Engineer: The target is a DUF7718 domain-containing protein from Haloferacaceae.

Target sequence: MRGEDSPRDYDREFTTPLEFRVRRRIGYSHDHGMVTRFVVQLEYRFDDGWREVVRFDHDPEGEQDHDVTVEGVHMDVYRDGEKIRSPEIFPPMPANDALTSAEEHLTQHGERYIKRFEEWHDIRRNR

Starting binder: MTLKEQFREARKELVEAFGLSETSSAYKEVAEFFDMNIDDAKDEEYIKEAYRVAEKSVKRMLAQ

Predicted structure:
């Protein structure tokens, strides 16, 4: 299994606006009612497109072996377009629960991550 | 009225509600926000939520 061949399409994808330049993207796939892959991420709008702020994902068939049921639920943190760290936010759990937990986490903490991201990139908060 | 038409009307209502000048920063941010999100307008609840988000953001900008 090669990470460069990991699929990026999901059975369902949704975006939700949160602020003028901020949205949340959720994608997931399922099989027999069980979530098999997901992404939950905050994105920030630059003149040339959307960039990741933080990302949760579950992709056990991917090259990186992101399996929340074994490795726990990690949040990838982005700066300058690169993942700079990936702390474990929750212990191992079923993928359906991990998806829900990631969504709740961003509801509770997303504003803090956005403000930090804006500070890192010298973005003036003048919406 | 289509969802896209409703979305555009929501933008017009917001601009009028706050009296935003076409040259103001708030007007430009509102216009860009609605442009970025119009293709995701899949139901009326999405439109209401987008309006609420934009309204809150305009209030924050004007209160600075």
């Amino acid at each position: 299994m090669r990470g460069e061949d990991s699929p990026r399409d999901y059975d369902r994808e949704f975006t939700t606006p949160l602020e003028f330049r901020v949205r949340r993207r959720i994608g997931y796939s399922h099989d027999h009612g069980m979530v098999t892959r997901f992404v939950v991420q905050l994105e920030y709008r630059f003149d040339d497109g959307w960039r990741e702020v933080v990302r949760f994902d579950h992709d056990p068939e991917g090259e990186q072996d992101h399996d929340v049921t074994v490795e726990g639920v990690h949040m990838d943190v982005y700066r300058d377009g690169e993942k700079i760290r990936s702390p474990e936010i929750f212990p191992p759990m079923p993928a359906n629960d991990a998806l829900t937990s990631a969504e709740e986490h961003l509801t509770q903490h997303g504003e803090r991550y956005i403000k930090r991201f804006e500070e890192w990139h010298d973005i003036r908060r003048n919406r | 009225m289509t969802l896209k038409e409703q979305f555009r009307e929501a933008r017009k209502e917001l601009v009028e509600a706050f009296g935003l000048s076409e040259t103001s920063s708030a007007y430009k941010e509102v216009a860009e926000f609605f442009d970025m999100n119009i293709d995701d307008a899949k139901d009326e609840e999405y439109i209401k939520e987008a309006y609420r988000v934009a309204e809150k953001s305009v209030k924050r900008m004007l209160a600075q």

Analyst: All structures and binding effects here are computed estimates that experiments would have to confirm.

Engineer: What does E29N do in the binder's second helix?

Analyst: It is predicted to be harmful. Glu29 lies against target Phe20 and forms a salt bridge with target Arg21. Neutral asparagine cannot keep that charge pair, which may be why no reliable binding position emerges. The parent sequence stays.

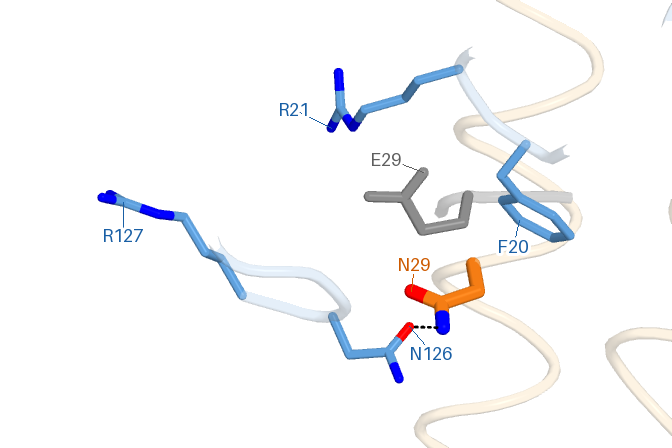
E29N near target Phe20 and Arg21, with the old side chain gray, the new one orange and target residues blue. Here and below, any dashes link polar atoms that lie close in one sampled model; the text follows the consensus of the predictions, so the two can differ.

Engineer: And F33M/N37Q/E49F?

Analyst: Predicted affinity is much lower. Binder Phe33 covers target Pro17 and Phe20, while binder Asn37 and Glu49 only skim the target. Losing the aromatic ring is a plausible cause, but the mutant has no dependable placement and the substitutions cannot be separated.

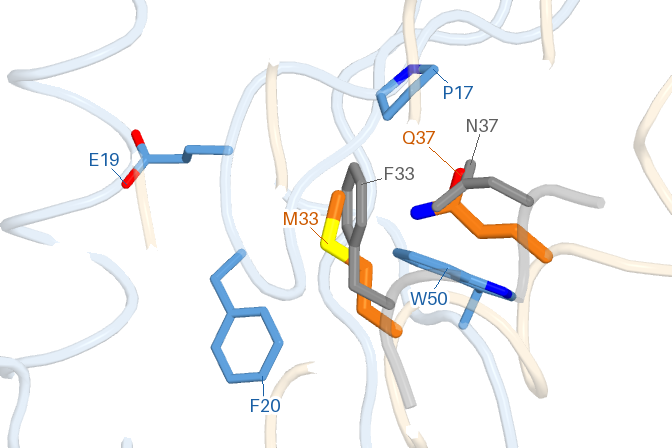
F33M/N37Q with target Pro17, Glu19, Phe20 and Trp50.

Engineer: What about E29N/E32Q/Y46F?

Analyst: This mutant outperforms in silico and becomes the parent sequence. Binder Asn29 still meets target Phe20, and Gln32 replaces a salt bridge to target Arg21 with a hydrogen bond. In the third helix, Phe46 lacks tyrosine's hydroxyl and reaches target Thr15 as well as Pro17. Binder Lys56 also pairs with target Glu19, though some contacts elsewhere lapse. Since E29N alone is unfavorable, its effect apparently depends on, or is outweighed by, its companions.

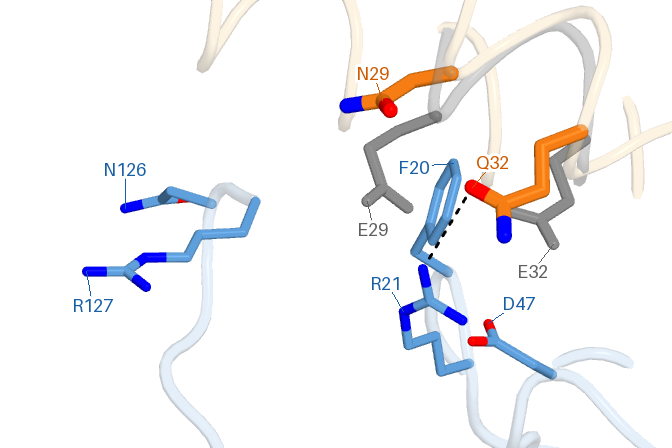
E29N/E32Q with target Phe20 and Arg21.

Engineer: How does M36D fare?

Analyst: It is predicted to be very helpful, and it is carried forward. Met36 rests against target Phe20 and Arg45. Aspartate gives up Phe20 but lies against target Arg45 and Trp50, forming a salt bridge with the arginine. Complementing that positive charge probably explains the gain. Binder Phe33 also recovers its contact with target Pro17.

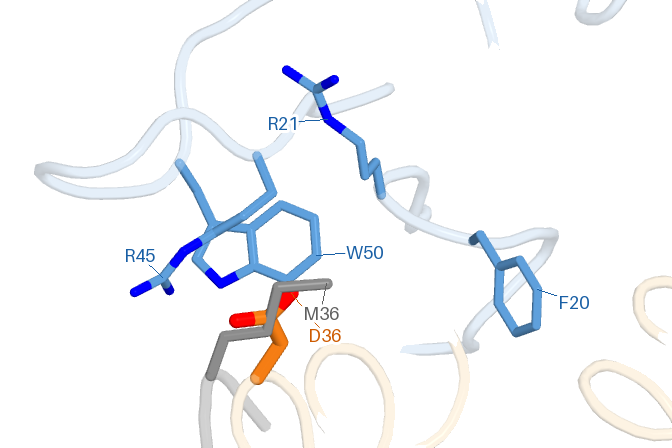
M36D with target Phe20, Arg45 and Trp50.

Engineer: What happens with D40S/F46Y/S57D?

Analyst: It underperforms badly in silico, with no trustworthy docking. Serine cannot keep binder Asp40's salt bridge to target Arg23, position 46 regains a hydroxyl near target Pro17, and position 57 takes a charge beside target Phe20. Any of these could contribute.

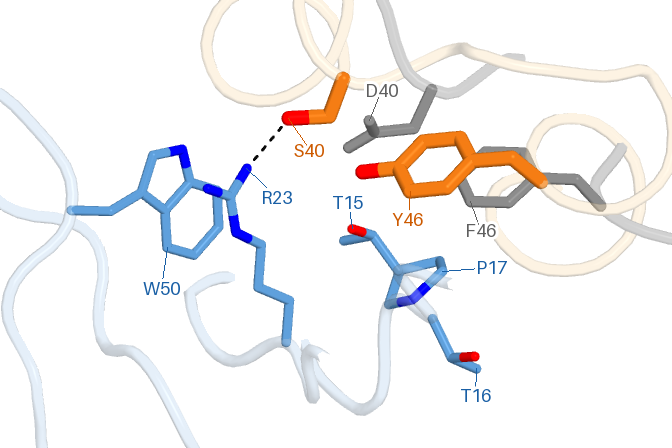
D40S/F46Y with target Thr15, Pro17 and Arg23.

Engineer: And S57M?

Analyst: Predicted affinity falls sharply. Like serine, methionine touches target Phe20. Binder Gln64 loses target Arg127 while other contacts appear, so the contacts do not clearly explain the drop.

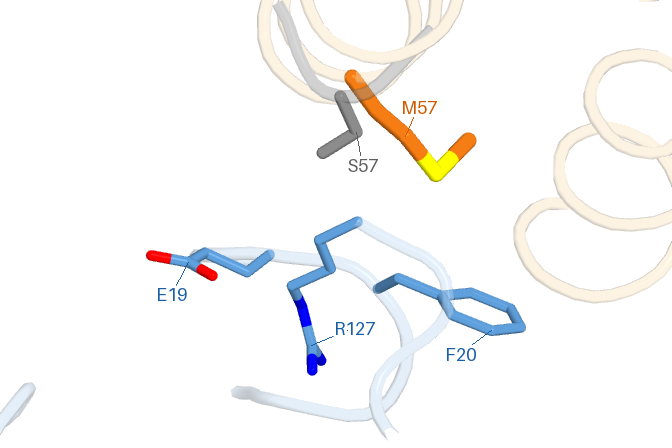
S57M with target Glu19, Phe20 and Arg127.

Engineer: What of S25I/N37L/Q64M?

Analyst: The combination is predicted to be very harmful, leaving the complex uncertain. Binder Ser25 and Asn37 are marginal contacts, but Gln64 hydrogen-bonds to the backbone of target Arg127, which a methionine side chain is poorly suited to do. Making these polar positions greasy may suit this surface badly.

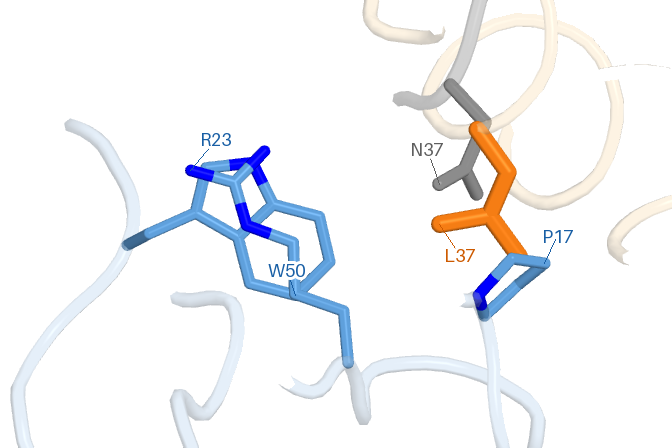
N37L, overlaid on the parent's pose, with target Pro17, Arg23 and Trp50.

Engineer: How about E49L?

Analyst: It is predicted to be harmless, but brings no clear gain and is not kept. Glu49 brushes target Pro17, and leucine only grazes target Thr16 and Pro17, probably too lightly to matter.

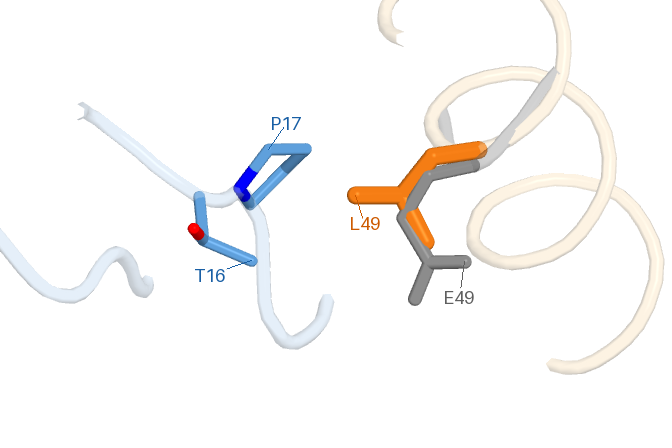
E49L with target Thr16 and Pro17.

Engineer: And N29F/R52Q/S57E?

Analyst: Predicted affinity is far lower, and no convincing arrangement emerges. Binder Arg52 has no steady partner, but Asn29 and Ser57 both touch target Phe20. A bulky ring and a new charge may disturb the fit around it.

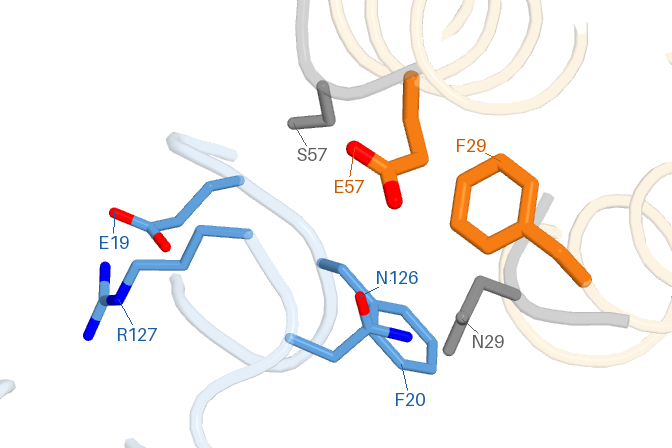
N29F/S57E with target Glu19 and Phe20.

Engineer: What does E49L/A54S/V58T give?

Analyst: It underperforms by a wide margin in silico. Binder Leu49 settles against target Pro17, and positions 54 and 58 still only skim target Phe20, but binder Asp40 loses its salt bridge to target Arg23. As E49L alone is neutral, suspicion falls on the new hydroxyls, which may unsettle the helix or its packing.

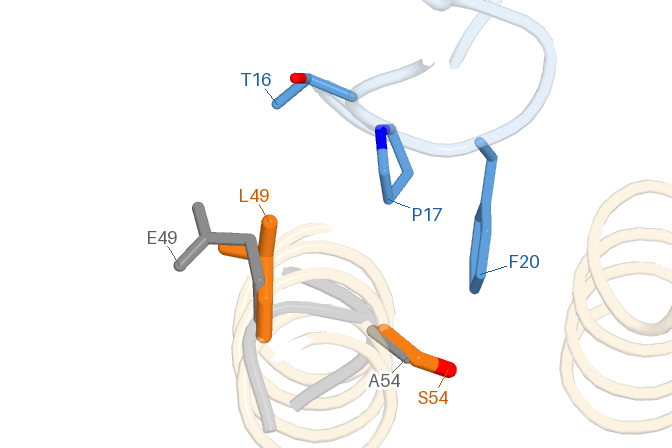
E49L/A54S with target Thr16, Pro17 and Phe20.

Engineer: What about V30A/N37I/A50F?

Analyst: It is predicted to be very harmful and cannot be placed reliably. In the parent, binder Val30 grazes target Phe20, while Asn37 and Ala50 graze target Pro17. Light contact need not mean spare room, and the larger side chains may crowd the site.

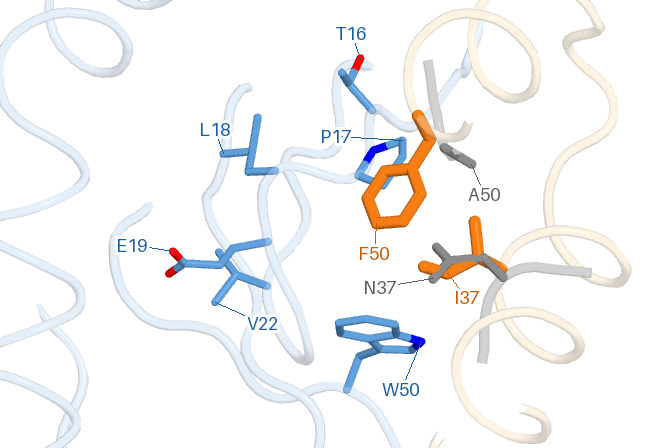
N37I/A50F, overlaid on the parent's pose, with target Pro17, Leu18 and Trp50.

Engineer: And F33R?

Analyst: Predicted affinity drops steeply, with no well-defined binding mode. Phe33 spans the rings of target Pro17 and Phe20. A flexible, charged arginine is presumably a poor replacement on that nonpolar patch.

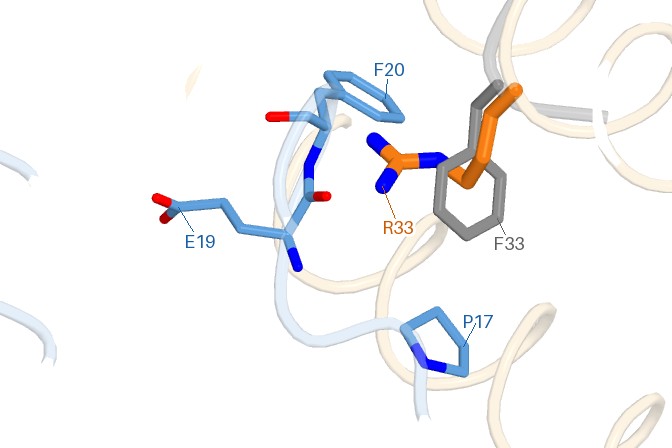
F33R, overlaid on the parent's pose, with target Pro17, Glu19 and Phe20.

Engineer: What does S57E do alone?

Analyst: It underperforms heavily in silico. Glutamate keeps serine's contact with target Phe20 and adds a salt bridge to target Arg125, but the binder shifts. Its Phe33 leaves target Pro17, Arg60 loses its pairing with target Glu19, and Gln64 leaves target Arg127. The new charge pair seems to cost more than it returns.

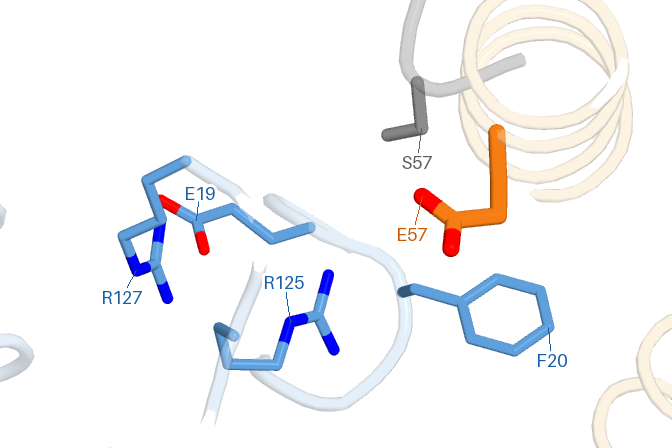
S57E with target Glu19, Phe20 and Arg125.

Engineer: And S25A/D36M/S57E?

Analyst: Predicted affinity is again much lower. The binder shifts and loses the same contacts as with S57E alone. In addition, Met36 touches target Arg45 without aspartate's salt bridge or Trp50 contact, and Ala25 loses a faint contact with target Asn126.

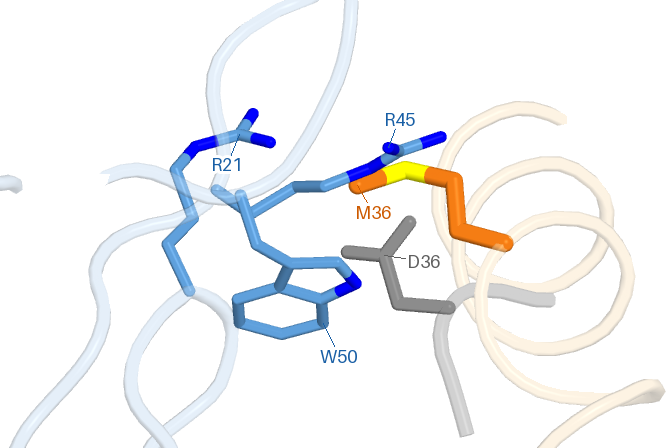
D36M with target Arg45 and Trp50.

Engineer: How does D36T compare?

Analyst: It is predicted to be very harmful. Threonine still touches target Arg45, but the salt bridge and the contact with target Trp50 disappear, as does binder Arg60's pairing with target Glu19. A small polar residue apparently cannot replace the carboxylate.

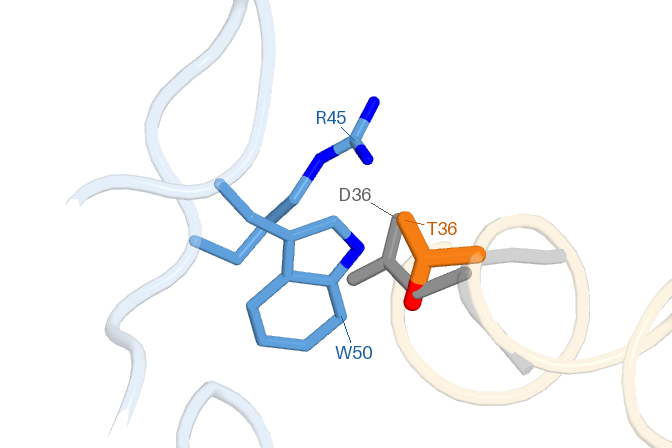
D36T with target Arg45 and Trp50.

Engineer: What about E49R/S57Q/M61W?

Analyst: This mutant underperforms in silico. Binder Arg49 lies against target Thr16 and Pro17, and Gln57 keeps contact with target Phe20. However, Met61 reaches target Phe20, Asn126 and Arg127, whereas tryptophan retains only Phe20. Contacts with target Pro17 and Leu18 also lapse elsewhere. The bulky ring may fit poorly, though its effect is not isolated.

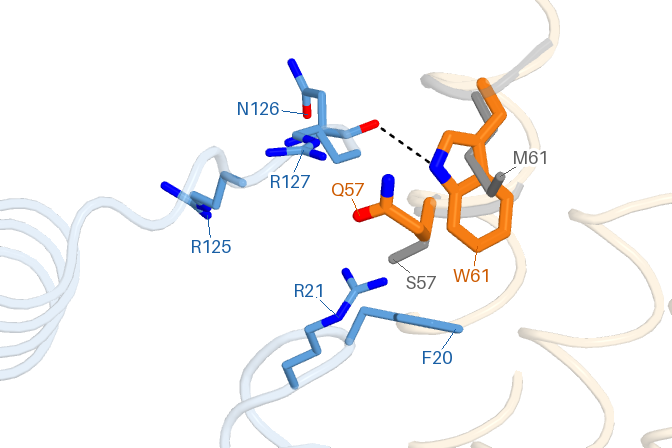
S57Q/M61W, with the parent overlaid on the new pose, near target Phe20, Asn126 and Arg127.

Engineer: And E49L/R52K/S57Q?

Analyst: Predicted affinity is higher, so this becomes the parent sequence. Binder Leu49 sits more firmly against target Pro17 than glutamate does, and Lys52, like arginine, has no steady partner. Gln57 touches target Glu19 and Phe20 and hydrogen-bonds to the Phe20 backbone, although binder Arg60 loses its salt bridge to Glu19. Glutamine's amide can donate a hydrogen bond, unlike the side chains of methionine or charged glutamate. That may help, but S57Q also appears in the previous mutant, so credit belongs to the combination.

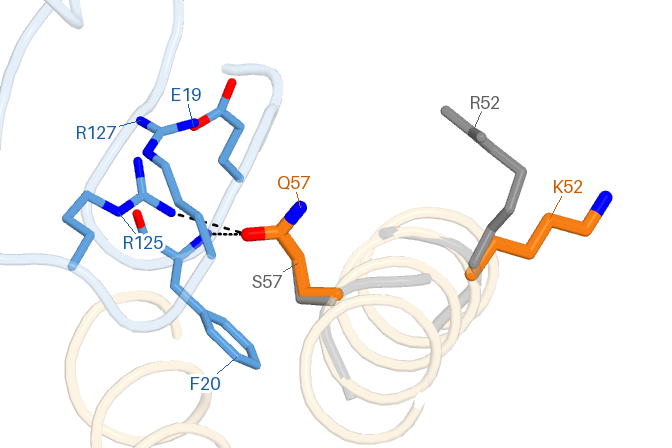
R52K/S57Q with target Glu19, Phe20 and Arg125.

Engineer: Which design is best overall?

Analyst: That last mutant, which carries E29N/E32Q/M36D/Y46F/E49L/R52K/S57Q. It far outperforms the starting binder in silico, with a confidently modelled interface.

Final sequence: MTLKEQFREARKELVEAFGLSETSSAYKNVAQFFDDNIDDAKDEEFIKLAYKVAEKQVKRMLAQ

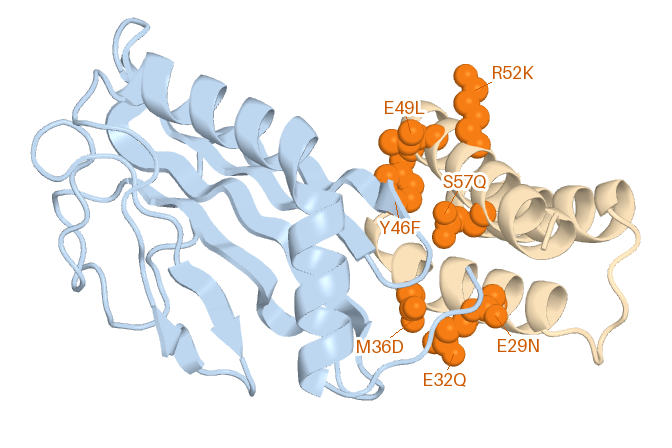
The final complex, with the target pale blue, the binder pale orange and substituted side chains as orange spheres.

Engineer: What does this target want from a binder?

Analyst: The predictions favor nonpolar cover for the target stretch from Pro17 to Phe20. Binder Phe33 spans Pro17 and Phe20, Phe46 and Leu49 meet Pro17, Val53 meets Leu18 and Glu19, and Met61 joins Asn29 against Phe20. Beside that patch, they favor aspartate at binder position 36 for target Arg45, the best-supported single gain, and retain Asp40 opposite target Arg23. At binder position 57, a neutral glutamine reaching the target backbone works in the right combination.

They disfavor replacing binder Phe33, removing the charge at 36, and placing an acid or methionine at 57. Less certainly, they argue against extra bulk at binder positions 29, 37, 50 and 61, or hydroxyls at 54 and 58. An added salt bridge is not favored when it pulls the binder away from its other contacts.